# Binding a helix of Mobile mystery protein A

The starting design is a 67-residue minibinder that sits against the N-terminal end of its target, the bacterial Mobile mystery protein A.

Target sequence: MKVRETARRQYIQIVDAAAAQLQTLRTPGEGWLSTLRKALGMSGAQVAARAGVSRAAVYQAERNECDGAITIAQMHKLAEAMGGRFVYAVIPDTGRVEDMIQAQARRVAKDLVLGASAHMALEQQSLPREQTAQRIDELTDELARDMPPGFWHAG

Starting binder sequence: GIYYINYFRLRSGRRYAVIIYRDPADGSGRLKSHILDVDRPREPLDLSDDEEDELEALLEEAERARQ

Predicted starting complex, target first:
């Protein structure tokens, strides 16, 4: 039994659990800080007083969130000032972590098999189309299991 | 069900349990493992590479002694 393999499975579970919870979540067009403030019926001045900053700083922070210029620390600070909690995650664009691994494995497998087929064609030994597709599928599964050195180098 | 638990203290002072169990959803009956920070059991796992190596060495030693 290997600790690294056990830990990797647990990291996958952590990411996939977050992804599952967030699958329908969409960021409001005005950003989260503005949305929570308005839902609570707070003015920018009230948030500012609770956060110990100016009203202008609150509105600037709301704009910075929309522009991607706000720090994670400032998101926490303003959410807490309103009595809320800021959370964030980095999750797969779609699906689960394994889907990302499989997609990369297929890309790598295609490169290897098609490169080998080009070489074999020069030597008059190319694979038929059906066997090429089957070989790509088989290699994809092997690469996804093994994830050898350089697996993530191609992109 | 839980088959056994190994408890380890790393050089950092952090304590971990490596839980060996059978997953009832897995029809093979194969043993599985789970790593738990004993002092922070509800927090996501957070091992550095050095801590992973240290824990692996401790687990290997414990498994040899169990034989």
């Amino acid at each position: 039994m290997k600790v690294r393999e056990t830990a990797r499975r647990q990291y996958i579970q952590i990411v996939d659990a977050a992804a599952a919870q967030l699958q329908t979540l969409r960021t409001p067009g005005e950003g989260w800080l503005s949305t929570l403030r308005k839902a609570l019926g707070m003015s920018g001045a009230q948030v500012a007083a609770r956060a110990g900053v100016s009203r202008a700083a609150v509105y600037q922070a709301e704009r910075n969130e929309c522009d991607g210029a706000i720090t994670i620390a400032q998101m926490h600070k303003l959410a807490e000032a309103m009595g809320g909690r800021f959370v964030y995650a980095v999750i797969p664009d779609t699906g689960r972590v394994e889907d990302m691994i499989q997609a990369q494995a297929r890309r790598v497998a295609k490169d290897l098999v098609l490169g080998a087929s080009a070489h074999m064609a020069l030597e008059q030994q190319s694979l038929p189309r059906e066997q090429t597709a089957q070989r790509i599928d088989e290699l994809t599964d092997e690469l996804a299991r093994d994830m050898p050195p350089g697996f993530w180098h191609a992109g | 069900g839980i088959y056994y638990i190994n408890y380890f203290r790393l050089r950092s002072g952090r304590r971990y349990a490596v839980i060996i169990y059978r997953d009832p959803a897995d029809g093979s009956g194969r043993l599985k493992s789970h790593i738990l920070d004993v002092d922070r059991p509800r927090e996501p796992l957070d091992l550095s590479d050095d801590e992973e190596d240290e824990l692996e060495a401790l687990l290997e030693e414990a498994e040899r002694a169990r034989q």

The site consists of the target's Met1 and Lys2, in a loop, and a helical stretch from Val3 to Ile14. The binder's third strand lies along target Thr6, Ala7, Arg9 and Gln10, and the following loop reaches target Tyr11 and Ile14. The binder's helix covers target Val3, and its Asp49, Glu52 and Asp53 form salt bridges with target Arg4.

All structures and outcomes here are computed predictions, not laboratory measurements. Every substitution is in the binder, and each mutant is compared with the template, the best design so far.

## 1. S33M and E52I

Q: Binder Ser33, on the third strand, hydrogen-bonds to target Thr6 and Arg9, while binder Glu52, on the helix, pairs with target Arg4. What do S33M and E52I do together?

A: The modelled interface improves, and this mutant becomes the template. Met33 packs against target Lys2, Val3 and Thr6, and Ile52 against target Arg4 and Ala7. Binder Ile35 now reaches target Val3, and new hydrogen bonds link the backbone of binder Leu45 to target Tyr11, and binder Glu56 to the backbone of target Arg4. Added nonpolar packing probably outweighs the lost polar bonds, though neither substitution can be credited alone.

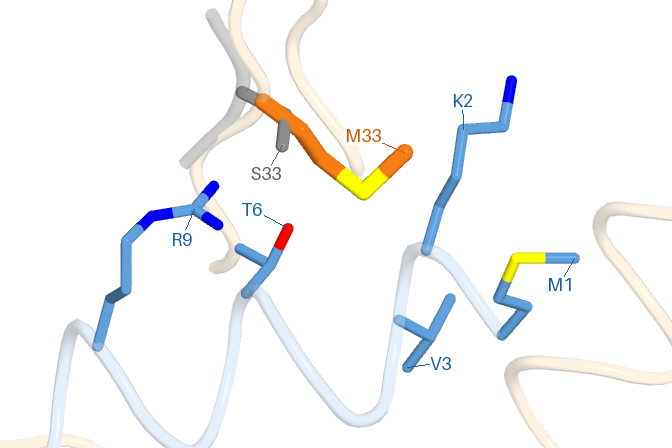
S33M, with the old side chain in gray, the new one in orange, and target Met1, Lys2, Val3, Thr6 and Arg9 in blue. These views use one predicted model apiece and draw its polar contacts as dashes; only those that persist from model to model count as bonds in the text.

## 2. H34V and I35V

Q: On the binder's third strand, His34 rests on target Gln10, and Ile35 covers target Val3, Thr6 and Ala7 while its backbone bonds to Gln10. What follows from H34V and I35V?

A: The modelled interface deteriorates sharply, so the template stays. The binder cannot be placed reliably, leaving its contacts unknown. Valine suits strands, but may be too short here to reach the target helix.

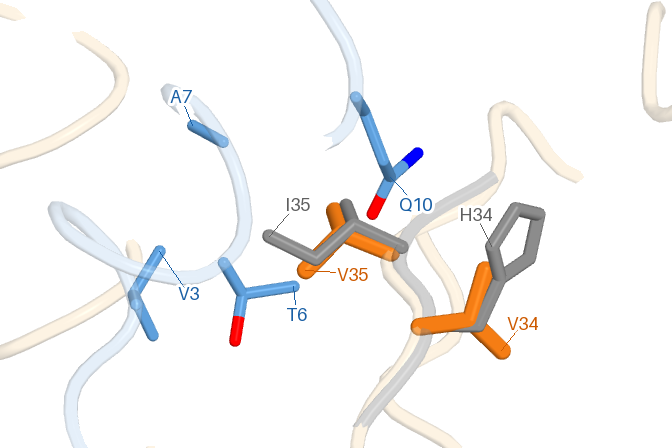
H34V and I35V beside target Val3, Thr6, Ala7 and Gln10.

## 3. M33Q and E56D

Q: Binder Met33 touches target Lys2, Val3 and Thr6. Binder Glu56 lies against target Met1 and Val3 and hydrogen-bonds to the target backbone at Val3 and Arg4. How do M33Q and E56D fare?

A: The modelled interface holds about level, and the template is kept. Gln33 touches and hydrogen-bonds to target Met1 and Thr6, while Asp56 retains the bonds to the target backbone. Binder Ile35 loses target Val3, and binder Leu45 its bond to target Tyr11. Glutamine's new hydrogen bonds may offset these losses.

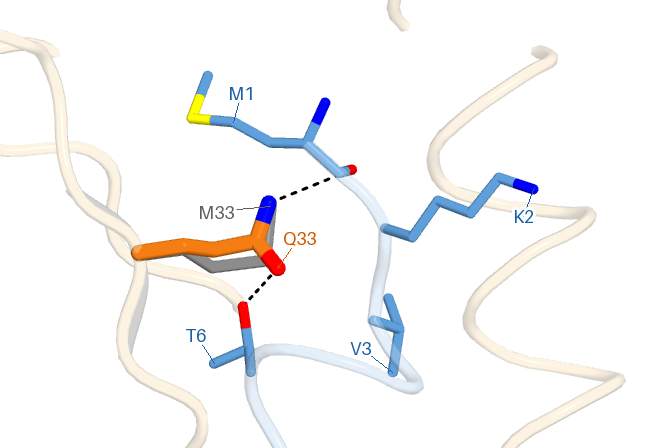
M33Q beside target Met1, Lys2, Val3 and Thr6.

## 4. I35V

Q: Binder Ile35 nestles against target Val3, Thr6 and Ala7. What happens when I35V alone trims a carbon from it?

A: The modelled interface deteriorates, and isoleucine stays. Val35 keeps the backbone hydrogen bond to target Gln10 but loses the side-chain packing. That extra carbon apparently bridges the gap between the binder's strand and the target's helix.

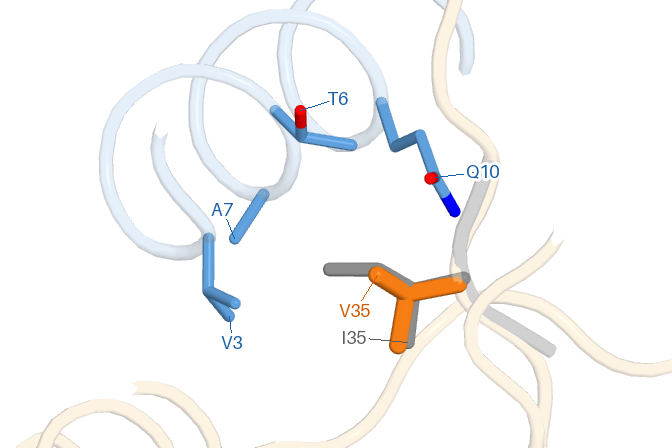
I35V with target Val3, Thr6, Ala7 and Gln10.

## 5. I35V and L45V

Q: Binder Leu45, in the loop, lies on target Ala7, Gln10 and Tyr11, adjoining the patch under binder Ile35. What comes of combining I35V with L45V?

A: The modelled interface deteriorates greatly, and the pair is dropped. No dependable binding arrangement emerges. The decline exceeds that of I35V alone, suggesting that leucine's reach also helps seat the binder.

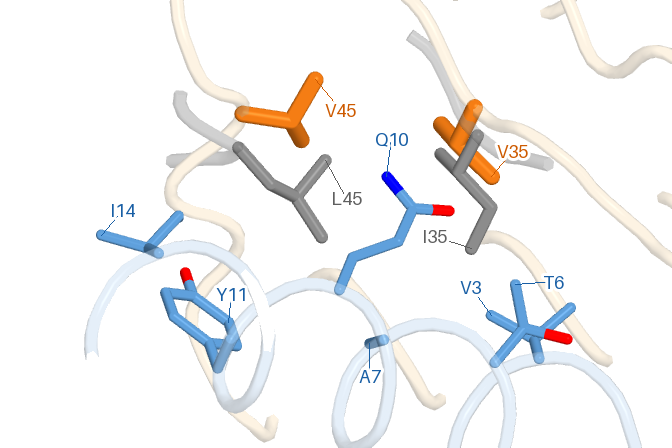
L45V and I35V, overlaid on the template's pose, with target Val3, Thr6, Ala7, Gln10, Tyr11 and Ile14.

## 6. M33K and E56D

Q: Binder Met33 covers target Lys2, Val3 and Thr6, and binder Glu56 bonds to the target backbone at Val3 and Arg4. What is the effect of M33K with E56D?

A: With this pair the modelled interface deteriorates, leaving the template in place. Lys33 touches only target Thr6, Asp56 engages only target Val3, and binder Ile35 loses its hold on that valine. Mutant 3 also carries E56D, so the difference points to lysine, whose positive charge may be unwelcome near target Lys2 and Arg9.

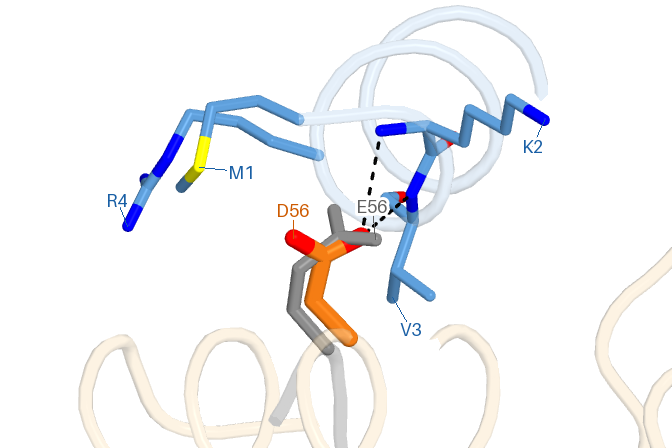
E56D beside target Met1, Lys2, Val3 and Arg4.

## 7. K32N and D46N

Q: Binder Lys32, on the third strand, has no lasting target contact, and binder Asp46, in the loop, only grazes target Tyr11. What do K32N and D46N bring?

A: The modelled interface improves, and both substitutions join the template. Asn32 just brushes target Met1, and Asn46 still grazes target Tyr11. These faint contacts do not explain the gain, and the roles of the two substitutions cannot be separated.

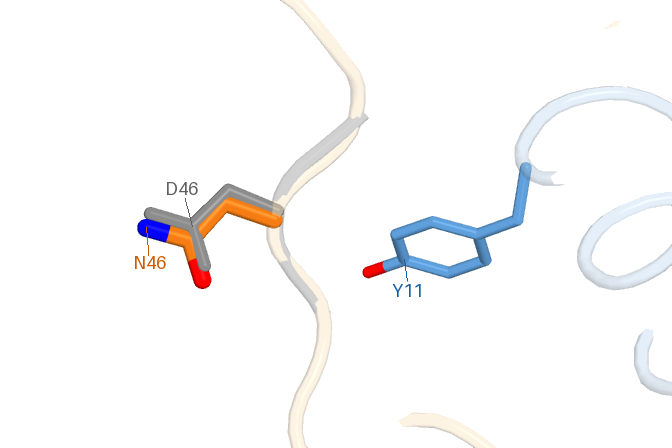
D46N beside target Tyr11.

## 8. F8L

Q: Binder Phe8, on the first strand, makes no regular contact with the target. How does F8L turn out?

A: The modelled interface is essentially unchanged, and Phe8 is retained. Leu8 likewise stays clear of the target. Elsewhere, binder Ile20 picks up target Met1 while binder Ile35 loses target Val3. Position 8 probably lies too far from the site for this exchange to matter.

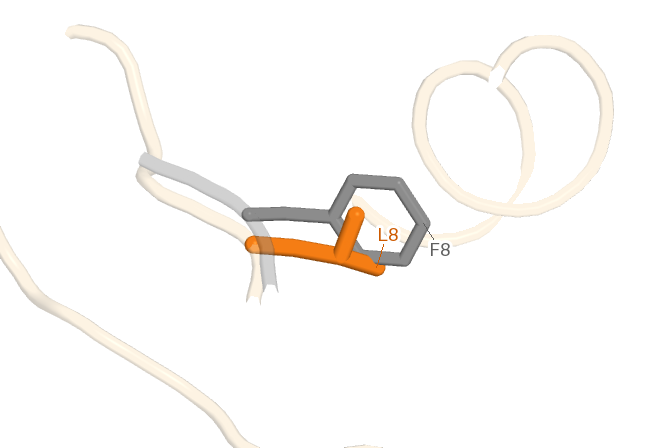
F8L, with no target residue near enough to be drawn.

## 9. L45S

Q: Binder Leu45 presses on target Ala7, Gln10 and Tyr11, and its backbone hydrogen-bonds to that tyrosine. What does L45S do?

A: The modelled interface deteriorates severely, so leucine remains. Ser45 preserves the backbone bond but none of the packing. Other contacts shift too: binder Ile35 loses target Ala7 and binder Leu59 loses target Val3, although binder Asp49 gains a salt bridge to target Arg4. A small polar side chain presumably leaves this largely nonpolar patch uncovered.

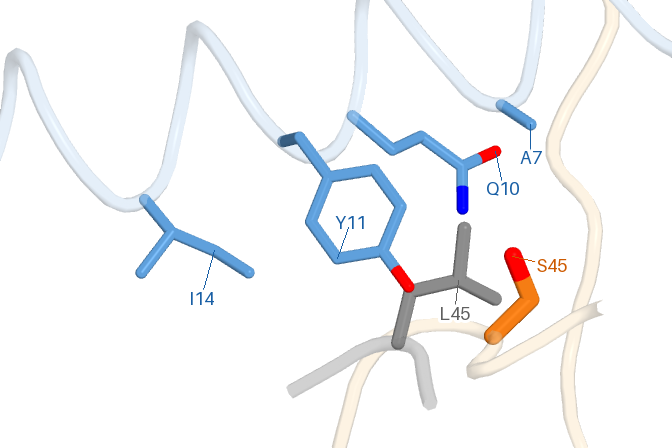
L45S with target Ala7, Gln10, Tyr11 and Ile14.

## 10. L59H

Q: Leu59, on the binder's helix, leans on target Val3. What is the result of L59H?

A: The modelled interface improves, and His59 is carried forward. It too rests on target Val3. Binder Glu56 trades its bond to that valine's backbone for a salt bridge with target Arg4, and binder Ile52 loses target Ala7. A flat ring may let the two helices settle together more favorably.

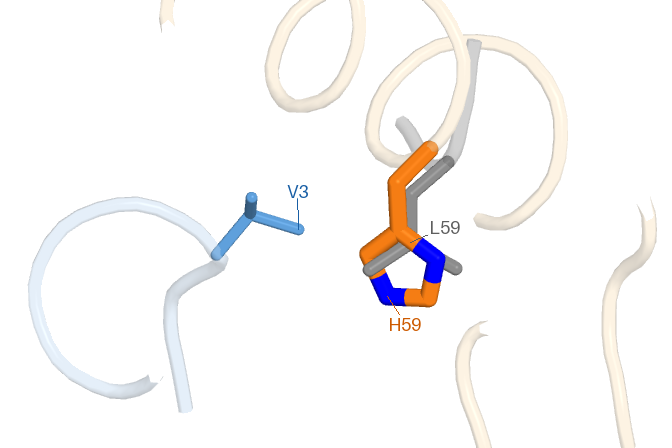
L59H beside target Val3.

## 11. I52L and Q67R

Q: Binder Ile52 lies against target Arg4, while Gln67, at the binder's C-terminus, has no persistent target contact. What happens with I52L and Q67R?

A: Little changes in the modelled interface, and neither is adopted. Leu52 touches target Arg4 and Ala7, binder Glu56 adds packing against the same arginine, and Arg67 stays out of the interface. Position 52 seems to accept either of these similarly sized aliphatic side chains.

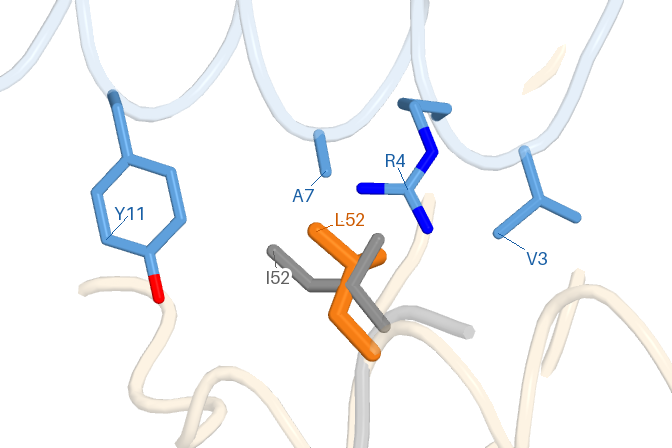
I52L with target Val3, Arg4, Ala7 and Tyr11.

## 12. L47F and E56G

Q: Binder Leu47, in the loop, bonds through its backbone to target Tyr11. Binder Glu56 touches target Val3 and pairs with target Arg4. How do L47F and E56G fare?

A: The modelled interface deteriorates, and the template stands. Phe47 keeps the backbone bond and adds contact with target Ala7, but Gly56 scarcely reaches target Val3 and cannot form a salt bridge. That loss, along with glycine's tendency to loosen helices, is a plausible cause, though L47F may contribute.

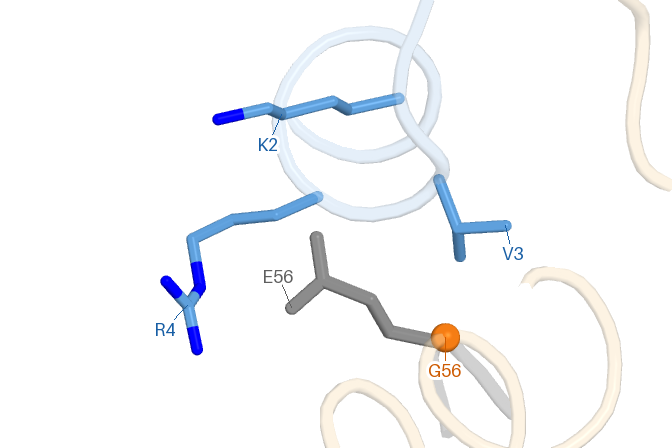
E56G beside target Lys2, Val3 and Arg4.

## 13. L31F and I52Y

Q: Binder Leu31, in a loop, skims target Met1, and binder Ile52 rests on target Arg4. What follows when L31F and I52Y make both aromatic?

A: A large deterioration of the modelled interface follows, and neither is kept. Phe31 still skims target Met1, and Tyr52 touches target Arg4 and Ala7. Leucine has those same partners in mutant 11, so the contacts do not explain the decline. Either ring may be too bulky for its place.

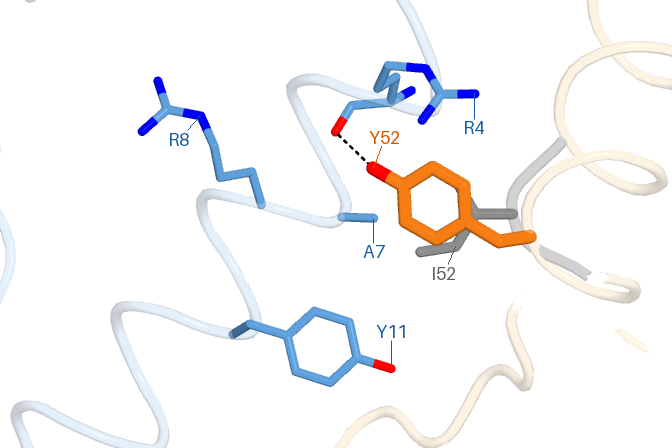
I52Y with target Arg4, Ala7, Arg8 and Tyr11.

## 14. L45H

Q: In the current template, binder Leu45 covers target Ala7 and Tyr11, with a backbone bond to the latter. What is the effect of L45H?

A: The modelled interface deteriorates steeply, and Leu45 stays. His45 touches target Ala7, Gln10 and Tyr11 and hydrogen-bonds to the alanine's backbone. However, the bond to target Tyr11 disappears, as does the salt bridge from binder Glu56 to target Arg4. Taken with the serine and valine mutants, this suggests that the position needs both leucine's shape and its nonpolar character.

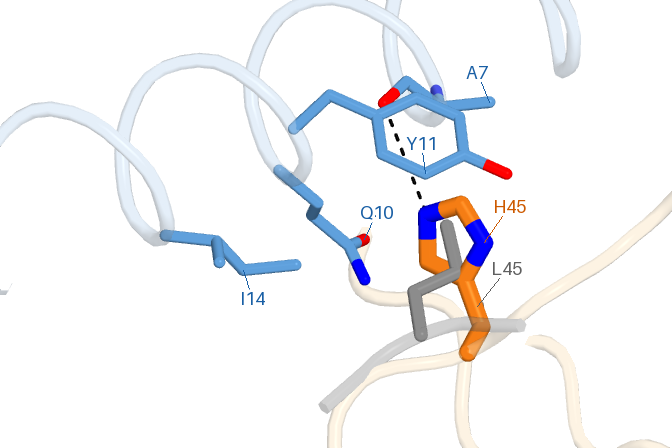
L45H beside target Ala7, Gln10, Tyr11 and Ile14.

## 15. D53P and E56R

Q: Asp53 and Glu56, on the binder's helix, both form salt bridges with target Arg4. What comes of D53P and E56R?

A: The modelled interface deteriorates drastically, and the pair is set aside. The binder's placement becomes too uncertain to assign contacts. Proline may distort the helix, arginine may repel target Arg4, and neither can replace an acid in a salt bridge.

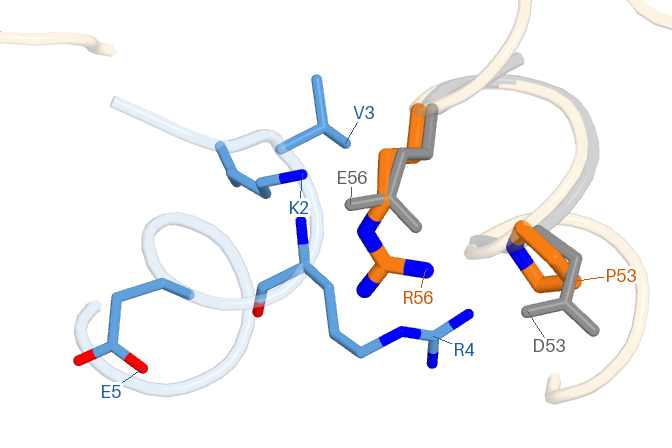
E56R and D53P, overlaid on the template's pose, with target Lys2, Val3, Arg4 and Glu5.

## 16. H59F

Q: Binder His59 sits against target Val3. How does H59F turn out?

A: The modelled interface stays about the same, so histidine is retained. Phe59 makes the same contact with target Val3. Histidine's advantage over leucine therefore seems to come more from its ring shape than from its polar nitrogens.

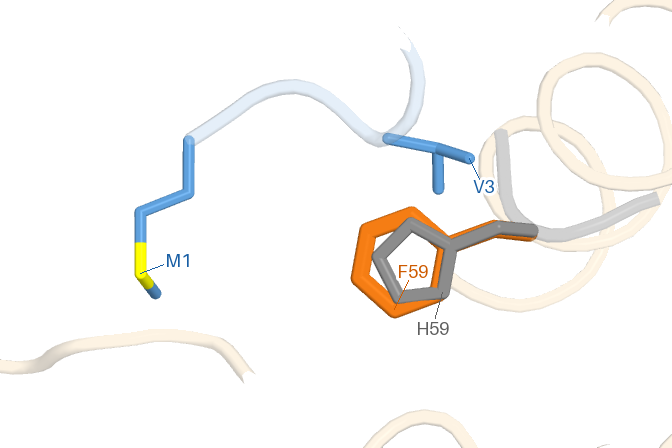
H59F with target Met1 and Val3.

## 17. M33W and E56M

Q: Binder Met33 now spans target Met1, Lys2, Val3 and Thr6, while binder Glu56 touches target Val3 and pairs with target Arg4. What do M33W and E56M do?

A: Under these substitutions the modelled interface deteriorates heavily, and the template is kept. Trp33 reaches only target Lys2 and Thr6. Met56 lies against target Val3 and Arg4 without a salt bridge, and binder Ile52 regains target Ala7. Rigid tryptophan may follow the surface less well than methionine, and the lost charge may add to the cost.

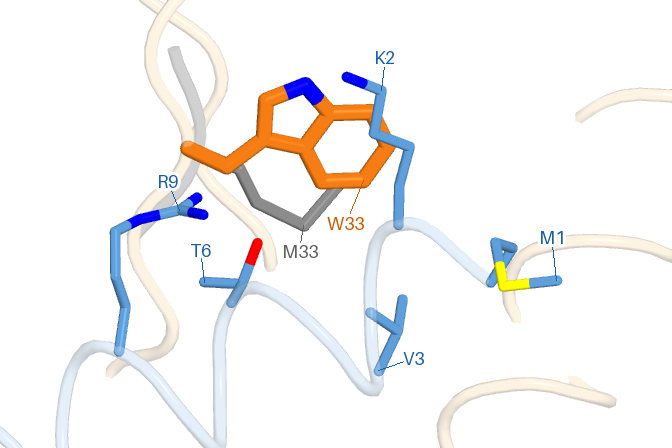
M33W beside target Met1, Lys2, Val3, Thr6 and Arg9.

## 18. I35T and D53R

Q: Binder Ile35 fits against target Val3, Thr6 and Ala7, and binder Asp53 pairs with target Arg4. What happens with I35T and D53R?

A: The modelled interface deteriorates sharply, and neither is taken up. No trustworthy placement of the binder is found. Threonine is shorter and more polar than isoleucine, and arginine brings a like charge toward target Arg4, so either or both could be responsible.

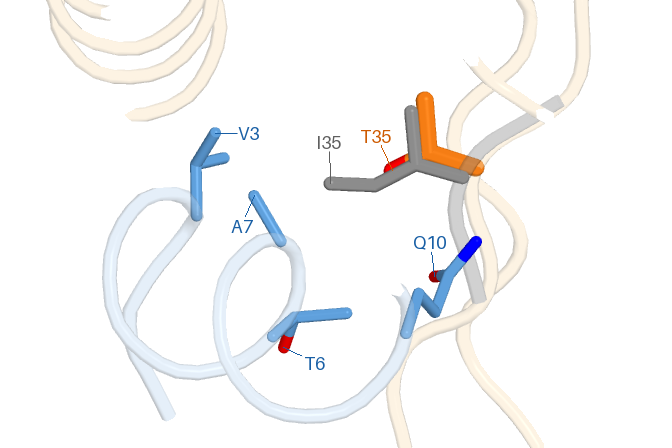
I35T, overlaid on the template's pose, with target Val3, Thr6, Ala7 and Gln10.

## What this target wants from a binder

The best design is mutant 10, which carries K32N, S33M, D46N, E52I and L59H. Its interface is confidently modelled and is predicted to be far better than that of the starting design.

Final binder sequence: GIYYINYFRLRSGRRYAVIIYRDPADGSGRLNMHILDVDRPREPLNLSDDEIDELEALHEEAERARQ

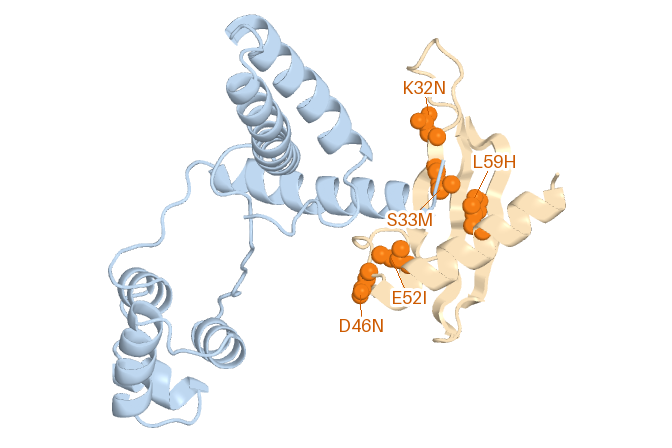
The whole final complex, with the target in pale blue, the binder in pale orange and the side chains that differ from the start as orange spheres.

The predictions favor well-fitted nonpolar side chains along the target helix, above all binder Ile35 over target Val3, Thr6 and Ala7, and binder Leu45 over target Ala7 and Tyr11. Backbone hydrogen bonds from binder positions 35, 45 and 47 tie this strip to target Gln10 and Tyr11, while binder His34 and Pro44 cover target Gln10 and Ile14.

Toward the target's N-terminus, they favor a flexible, uncharged side chain at binder position 33, such as methionine or glutamine, and a histidine or phenylalanine ring at 59, which joins binder Leu55 on target Val3. Target Arg4 is best met by isoleucine or leucine at binder position 52 and by acids at 53 and 56. Binder Glu60 offers a further acid to target Lys2. Asparagines at binder positions 32 and 46 are favored as a pair, for reasons the contacts leave open.

The predictions argue most directly against shortening binder Ile35, putting a small or polar residue at 45, or placing lysine at 33. On the less certain evidence of paired substitutions, they also disfavor large aromatics at 33 and 52 and the loss of the acids at 53 and 56.